# Side-chain replacements in a minibinder for an ester cyclase

Target, an ester cyclase or one domain of it: MNPGLHPSKVTAQFEPLIAAFPDWHWEIRNLTIEGDYLALHLRVTGTHRGTFQGVEPTGCRVTTSQFTLYHLVDGKFADVWDLVDTNSVIEQIEQGKAVL

Starting binder, 81 residues: MKKFKELDVDELEGEADIDVEEDDDGVEVTIEYEDEDGEEHTAYLTYDKERVTLDIDANPPYRNALKMLLLEALANFLKRR

Computed backbone of the complex, before any changes:
């Protein structure tokens, strides 16, 4: 049994990002399907409009990477593993804060 | 109920209309979802030999749910062929 997130729990993981970047946009860079797994490499963008990890809104545009793995069981995604490069996001908004 | 955050798939009220078509150029998945206020939200995915595209014409809180439904439909379709 995989320890990933149930699909009904995915947005709790993303809530801080969506609150801080309400225009969060996904672009698929790569998609691979092997057996019962779908893997994504996403380029994601957003505008820093809410506090994120203690950094107040800067108005900066950010671009980072997101990787998602889905496990398909009986026609439904049963597990989701998701990783966003938030260190890159923090670096970009901290640079924007310094310029302001 | 509309929120500033995203819904999970099982939180959608009603059903999304999902269409999957395949031709010589690849696979196209289209989703249409009407919210409780009568507003239409759409999402679109193409999958071909060399690339995949994703276009979600929806606002929060429906963007994550439609993205997941698109990918689920694609995965099911490709698994069967």
């Amino acid at each position: 049994m995989n320890p990933g997130l149930h699909p009904s729990k995915v947005t709790a993981q993303f809530e801080p990002l969506i609150a801080a970047f309400p225009d969060w946009h996904w672009e698929i860079r790569n998609l691979t399907i092997e057996g019962d797994y779908l893997a994504l490499h996403l380029r994601v963008t957003g505008t820093h409009r809410g506090t994120f990890q203690g950094v107040e809104p800067t108005g900066c545009r950010v671009t980072t990477s997101q990787f998602t793995l889905y496990h398909l069981v009986d026609g439904k995604f049963a597990d989701v593993w998701d990783l966003v490069d938030t260190n890159s996001v923090i670096e970009q908004i901290e640079q924007g804060k310094a310029v302001l | 109920m509309k929120k500033f955050k995203e819904l999970d798939v099982d939180e959608l009220e009603g059903e999304a209309d999902i269409d999957v078509e395949e031709d010589d150029d690849g696979v196209e998945v289209t989703i249409e979802y009407e919210d409780e206020d009568g507003e239409e939200h759409t999402a679109y995915l193409t999958y071909d030999k060399e690339r995949v595209t994703l276009d979600i014409d929806a606002n929060p809180p429906y963007r994550n749910a439609l993205k997941m439904l698109l990918l689920e439909a694609l995965a099911n379709f490709l698994k069967r062929r």

The site spans a helical stretch of the target (Pro7 to Ala19) and a largely hydrophobic sheet (Trp26, Ile28, Leu31, Ile33, Tyr70, Phe77), bordered by Asp36 and Lys76. The binder covers it with its second helix, two strands and its opening loop.

All structures and binding outcomes here come from computation, not measurement. Replacements are always in the binder, and the residues they touch belong to the target.

## Asp8 to Glu, Glu72 to Pro

Q: Loop residue Asp8 hydrogen-bonds to target Val10 and Thr11, and helix residue Glu72 to the Phe77 backbone. Could these replacements cost the starting binder some predicted grip?

A: Yes, it loosens greatly, and the model cannot place the mutant reliably. Proline probably disrupts the second helix, though Glu8 may contribute.

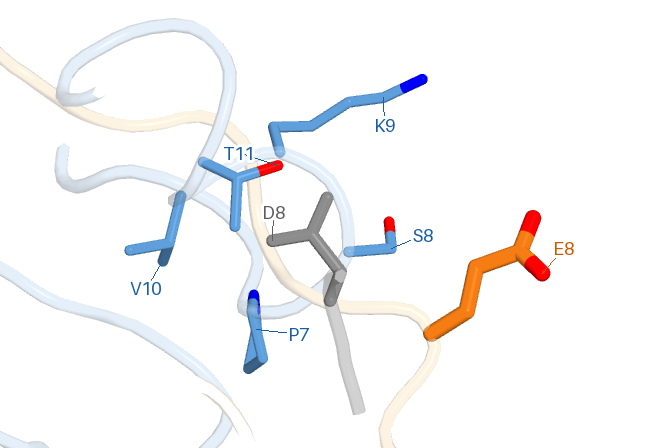
Asp8 to Glu, overlaid on the earlier pose near Ser8, Val10 and Thr11, with the old side chain gray, the new orange and target residues blue. The close-ups each come from a single predicted structure, whose polar contacts are dashed; the text follows the consensus of the predictions, so the two can differ.

## Tyr47 to Asn, Lys79 to Tyr

Q: Strand residue Tyr47 touches target Leu31, and helix residue Lys79 forms a salt bridge with Asp36. How should this mutant rank against the starting design in predicted binding?

A: Far below it. Asn47 makes no lasting contact, and Tyr79 only grazes Asp36 and Leu72. Either loss could be responsible.

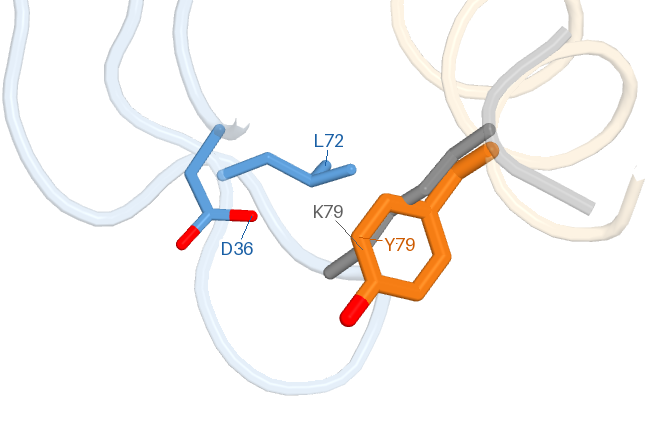
Lys79 to Tyr, with target Asp36 and Leu72.

## Asn64 to Val

Q: Asn64, in the second helix, touches target Thr11. Is the valine mutant predicted to bind better, worse or the same?

A: Better, and it becomes the best design so far. Val64 keeps Thr11 and adds Phe14 and Trp26. A nonpolar side chain probably suits these aromatic neighbours better than an amide, which is costly to bury.

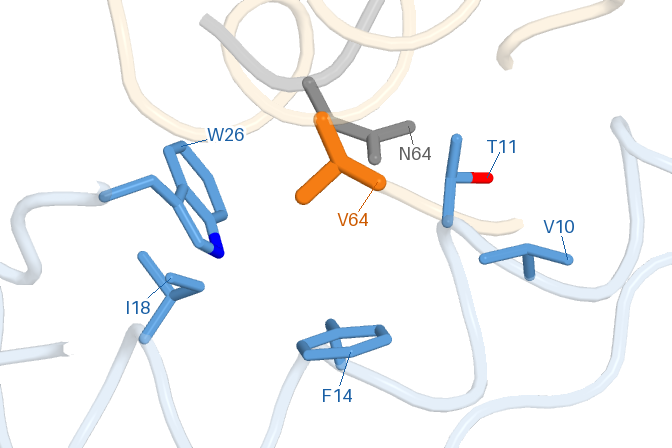
Asn64 to Val, with target Thr11, Phe14 and Trp26.

## Asp10 to Thr, Glu13 to Gln

Q: A basic question: with Asp10 and Glu13 of the first helix both salt-bridged to target Lys76, what do these replacements do to predicted affinity?

A: They leave it about the same and are not kept. Thr10 touches Pro7, and Gln13 hydrogen-bonds to Lys76. Neutral contacts apparently suffice here.

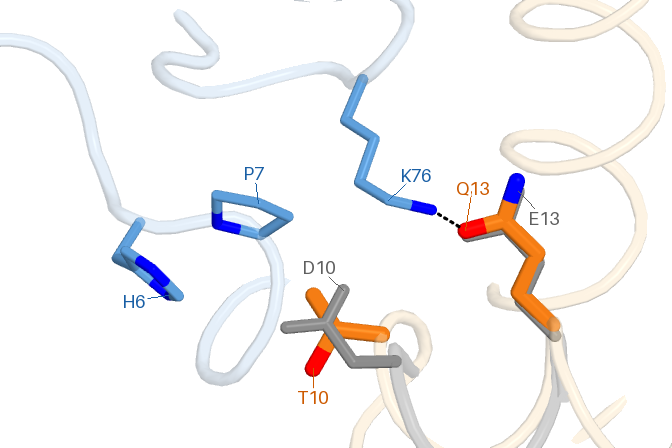
Asp10 to Thr and Glu13 to Gln, with target Pro7 and Lys76.

## Asp10 to Tyr

Q: Is predicted binding lower or higher when only Asp10, a partner of target Lys76, becomes tyrosine?

A: Neither, so Asp10 stays. The ring meets His6, Pro7 and Lys76, and Tyr10 hydrogen-bonds to the Phe77 backbone, perhaps offsetting the lost salt bridge.

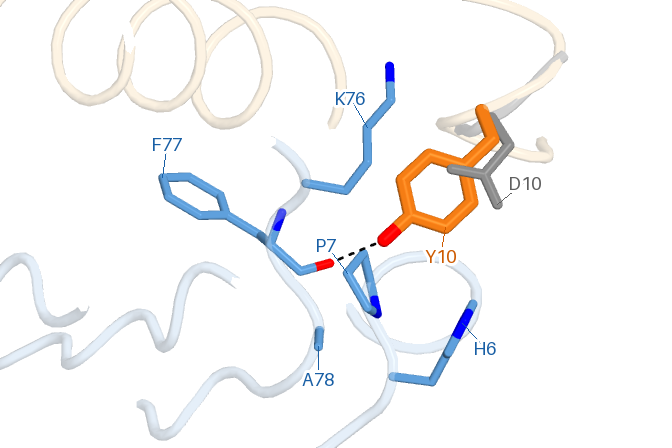
Asp10 to Tyr, with target His6, Pro7, Lys76 and Phe77.

## Asp8 to Tyr, Leu71 to Ala

Q: Asp8 now just brushes target Ser8, while helix residue Leu71 lies against Leu38, Leu40, Tyr70 and Phe77. Could this pair weaken the modelled grip?

A: No, it stays much as before, and neither is kept. Tyr8 rests on Ser8, and Ala71 retains only Tyr70 and Phe77. Leucine's bulk seems dispensable, unless Tyr8 compensates.

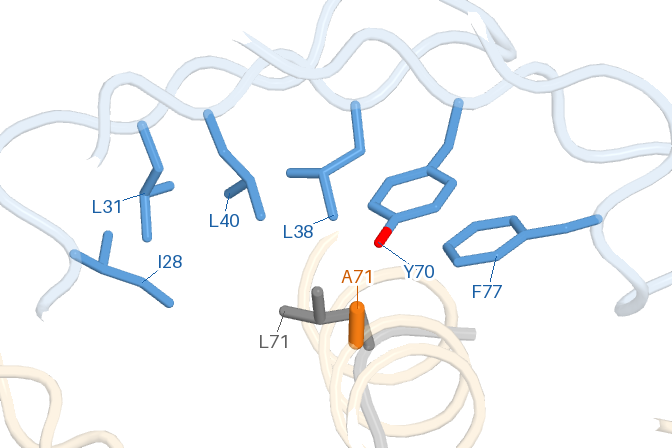
Leu71 to Ala, with target Leu38, Leu40, Tyr70 and Phe77.

## Leu7 to Ala, Val64 to Phe

Q: Loop residue Leu7 skims target Ser8 and Thr11; Val64 touches Thr11, Phe14 and Trp26. Where does this mutant rank against the best design so far in predicted binding?

A: Below it. Ala7 loses contact, while Phe64 keeps valine's partners and adds Val10. The ring may crowd the site, but trimming Leu7 could also matter.

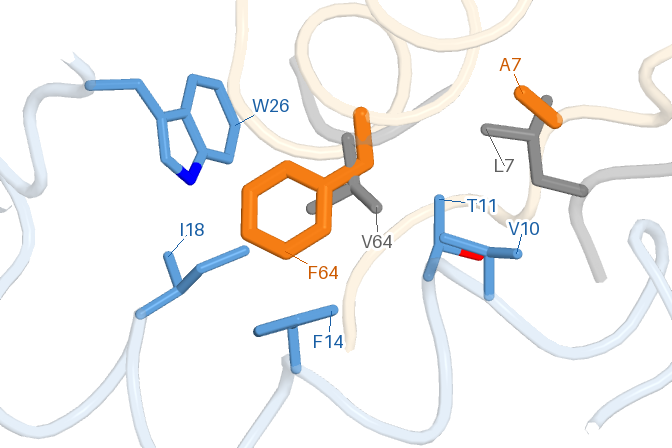
Val64 to Phe and Leu7 to Ala, with target Val10, Thr11, Phe14 and Trp26.

## Arg63 to Tyr

Q: Helix residue Arg63 lies on target Trp26 and hydrogen-bonds to the Pro22 and Trp24 backbones. Can you tell me whether tyrosine is predicted to be better, worse or the same?

A: About the same, so Arg63 stays. Tyr63 preserves the Trp26 contact and the Trp24 bond, suggesting that either flat, hydrogen-bonding group serves.

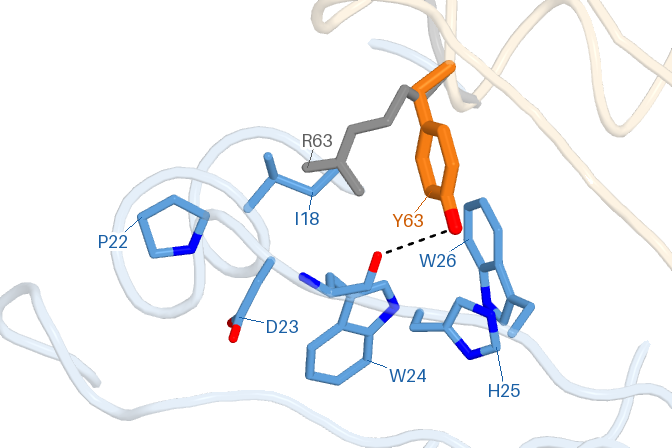
Arg63 to Tyr, with target Pro22, Trp24 and Trp26.

## Lys3 to Ser, Asp23 to Asn

Q: Neither loop residue Lys3 nor strand residue Asp23 has a lasting target contact. What does replacing them do to predicted affinity?

A: It rises, and both are carried forward. Neither new residue engages the target. Binder Ile56 gains Trp26 while other contacts fade, so the contacts offer no clear explanation.

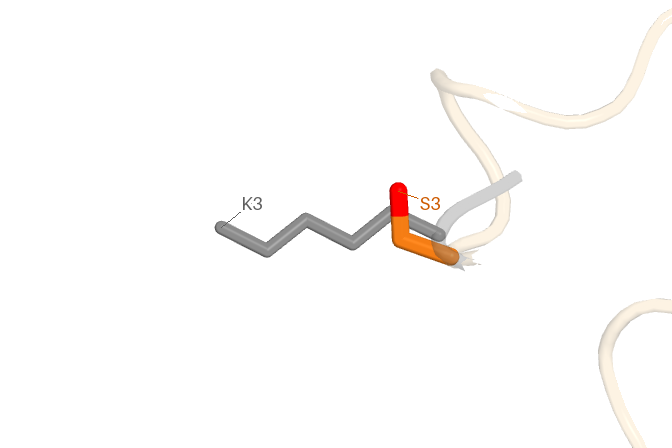
Lys3 to Ser, with no target residue near enough to show.

## His41 to Asn, Leu71 to Gln

Q: Strand residue His41 has no steady partner; Leu71 touches target Leu38, Leu40, Tyr70 and Phe77. Is modelled binding lower or higher after these replacements?

A: Higher, making this the best design so far. Gln71 stays against both rings and hydrogen-bonds to Tyr70. Elsewhere, binder Val64 gains Val10 and Ile18, and Glu72 forms a salt bridge with Lys76. Satisfying the tyrosine hydroxyl plausibly helps, though Asn41, still without contacts, may share the credit.

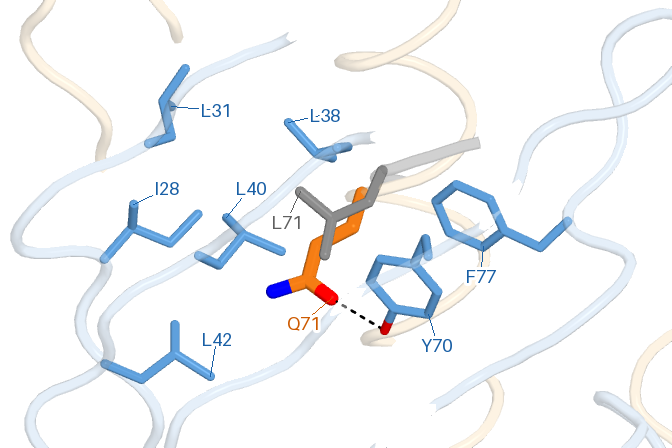
Leu71 to Gln, with target Leu38, Leu40, Tyr70 and Phe77.

## Pro60 to Tyr

Q: Pro60, at the start of the second helix, touches target Pro22. Could tyrosine cost some predicted grip?

A: Yes, it loosens, although Tyr60 adds Ile18 and Ala19. Proline's rigidity may help set up the helix, which would outweigh the wider contact.

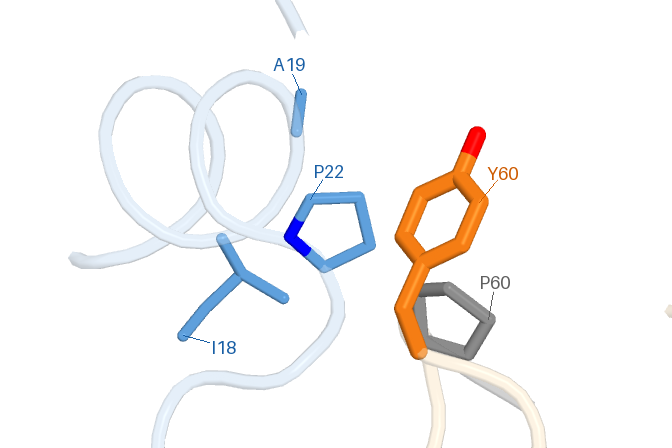
Pro60 to Tyr, with target Ile18, Ala19 and Pro22.

## Lys67 to Ile

Q: Helix residue Lys67 lies along target Trp26 and hydrogen-bonds to Tyr70. How should the isoleucine mutant rank in predicted binding?

A: Below the best design so far. Ile67 keeps Trp26 but cannot bond to Tyr70. The position seems to need lysine's polar tip as well as its hydrocarbon stem.

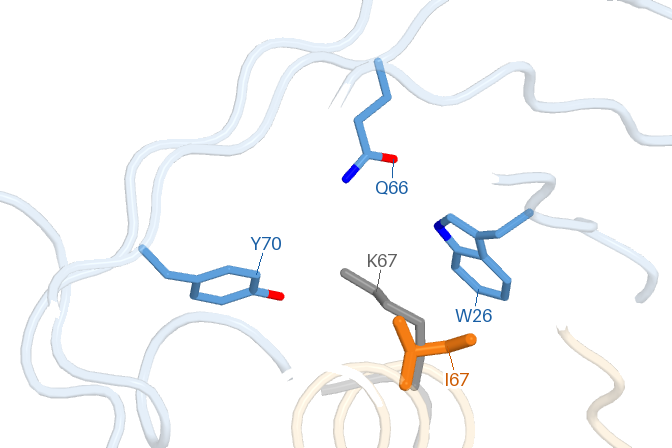
Lys67 to Ile, with target Trp26 and Tyr70.

## Phe4 to Val, Leu7 to Glu

Q: In the opening loop, Phe4 covers target Thr11, Glu15 and Ile18, and Leu7 touches Thr11. Is this mutant's predicted binding better, worse or the same?

A: Worse. Val4 scarcely reaches Thr11, and Glu7 shifts to Ser8. Both remove nonpolar cover from the target's helix, so either may be responsible.

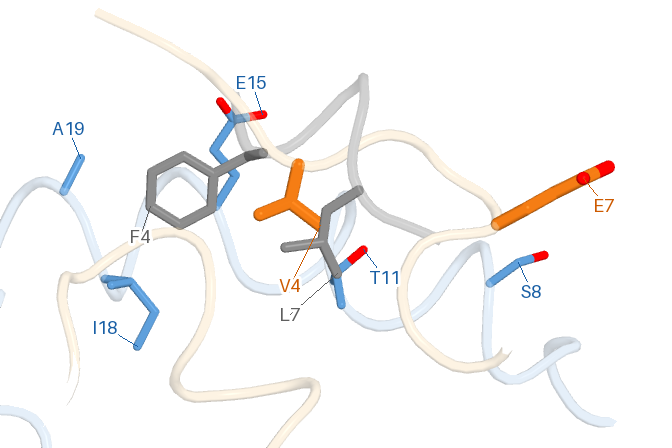
Phe4 to Val and Leu7 to Glu, with target Ser8, Thr11, Glu15 and Ile18.

## Phe4 to Met, Asp55 to Gln

Q: Phe4 covers that same helical patch, while strand residue Asp55 has no lasting contact. What do these replacements do to expected affinity?

A: They leave it essentially alone and are not kept. Met4 retains phenylalanine's partners, adds Phe14 and makes a backbone hydrogen bond to Thr11; Gln55 stays clear. Nonpolar reach seems to matter more than an aromatic ring.

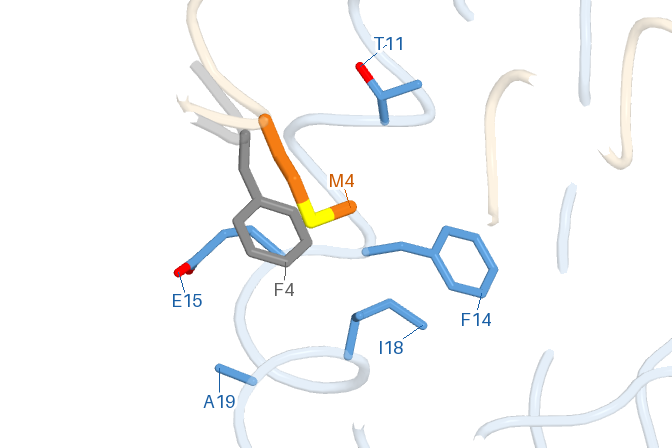
Phe4 to Met, with target Thr11, Phe14, Glu15 and Ile18.

## Val9 to Leu, Ala75 to Val

Q: Val9, in the first helix, touches target Pro7. Ala75, in the second, nestles against Leu38, Leu72 and Phe77. Is predicted binding lower or higher in this mutant?

A: Lower. Leu9 keeps Pro7, while Val75 trades Phe77 for Ile33. The branched side chain may lift the helix off Phe77, though its effect is not isolated.

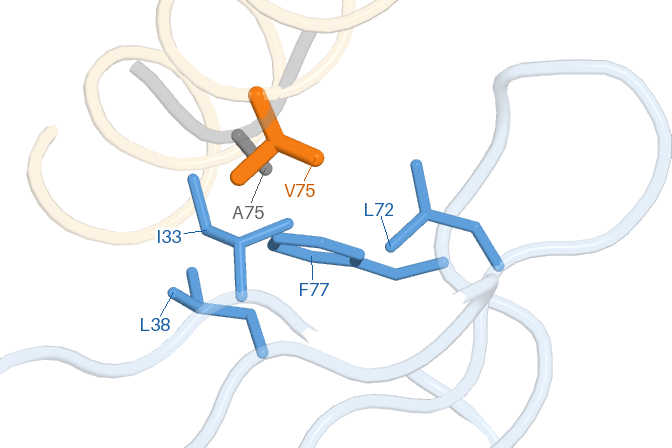
Ala75 to Val, with target Ile33, Leu38, Leu72 and Phe77.

## Asp10 to Leu, Ala75 to Leu

Q: Asp10 pairs with target Lys76, and Ala75 sits by Leu38, Leu72 and Phe77. Could two leucines cost some modelled grip?

A: Yes, it weakens. Leu10 loses contact, and Leu75 gains Ile33 but leaves Leu38 and Phe77. Since position 10 tolerated earlier replacements, crowding at 75 is the likelier cause.

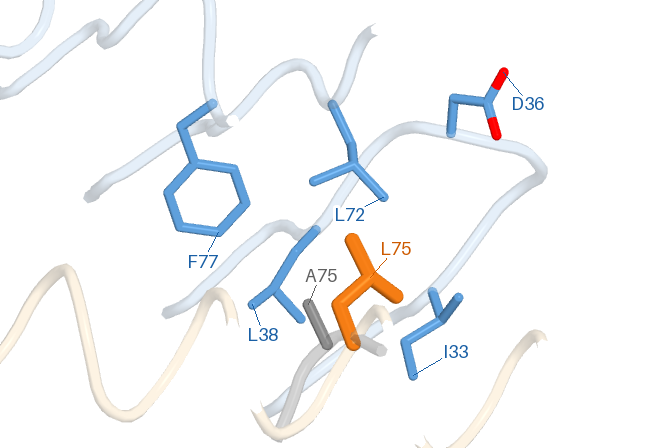
Ala75 to Leu, with target Ile33, Leu38, Leu72 and Phe77.

## Leu54 to Phe, Gln71 to Glu

Q: Strand residue Leu54 grazes target His25, Trp26 and Ile28; Gln71 touches Phe77 and bonds to Tyr70. Where does this mutant rank in predicted binding?

A: Far below the best design so far. Phe54 settles on Trp26 and Ile28, and Glu71 keeps glutamine's contacts and adds Leu40. Burying a charge among nonpolar residues is probably costly, though Phe54 may also crowd the interface.

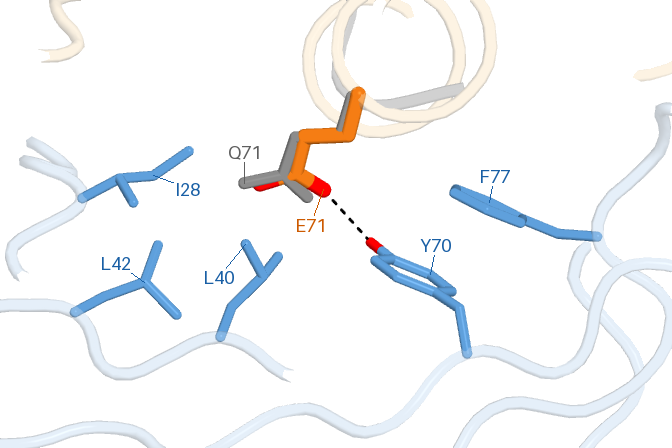
Gln71 to Glu, with target Leu40, Tyr70 and Phe77.

## Leu78 to Asp

Q: Leu78, near the end of the second helix, rests on target Ile33. Is aspartate predicted to bind better, worse or the same?

A: Far worse. Asp78 still touches Ile33, but a carboxylate likely sheds water there without finding a polar partner.

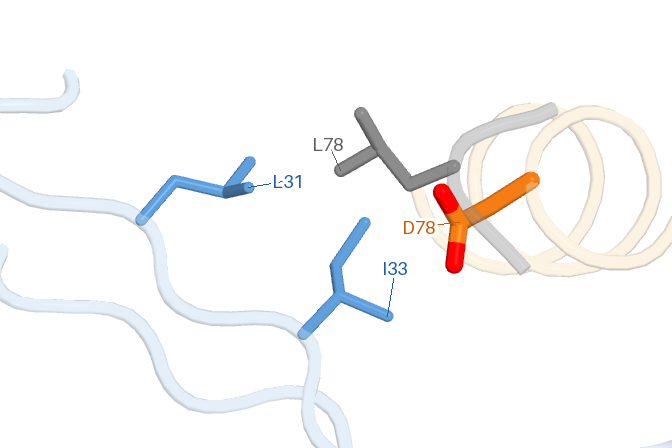
Leu78 to Asp, with target Leu31 and Ile33.

## The final design

The best design overall carries Lys3 to Ser, Asp23 to Asn, His41 to Asn, Asn64 to Val and Leu71 to Gln. It is predicted to bind far better than the start, with a confidently modelled interface.

Final binder: MKSFKELDVDELEGEADIDVEENDDGVEVTIEYEDEDGEENTAYLTYDKERVTLDIDANPPYRVALKMLLQEALANFLKRR

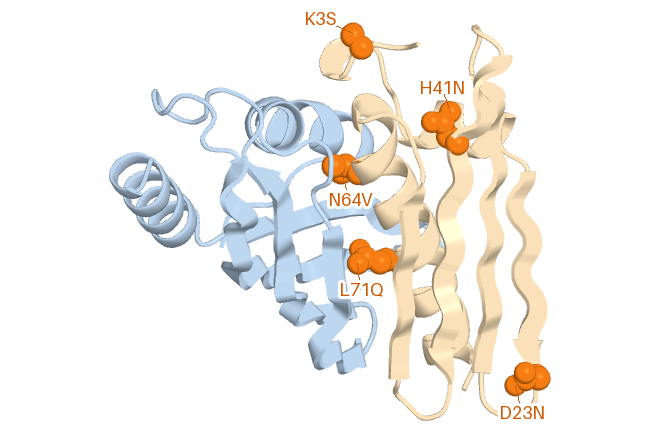
The final complex, with the target pale blue, the binder pale orange and the changed side chains as orange spheres.

## What this target wants

The predictions favor an interface carried by the binder's second helix. That means a compact nonpolar residue at 64 for target Phe14 and Trp26, lysine at 67 and probably glutamine at 71 for Tyr70, a small residue at 75 against Phe77, and a hydrophobic one at 78 over Ile33. They also favor keeping Pro60, a long nonpolar side chain at 4 and, less certainly, Leu7 and the Lys79 salt bridge to Asp36. Positions 10, 13 and 63 allow some variety.

They disfavor an acid at 78 and, judging from paired replacements, an acid at 71, proline at 72 and extra bulk at 64 or 75. Matching each side chain's size and polarity to its neighbours appears to count for more than adding contacts.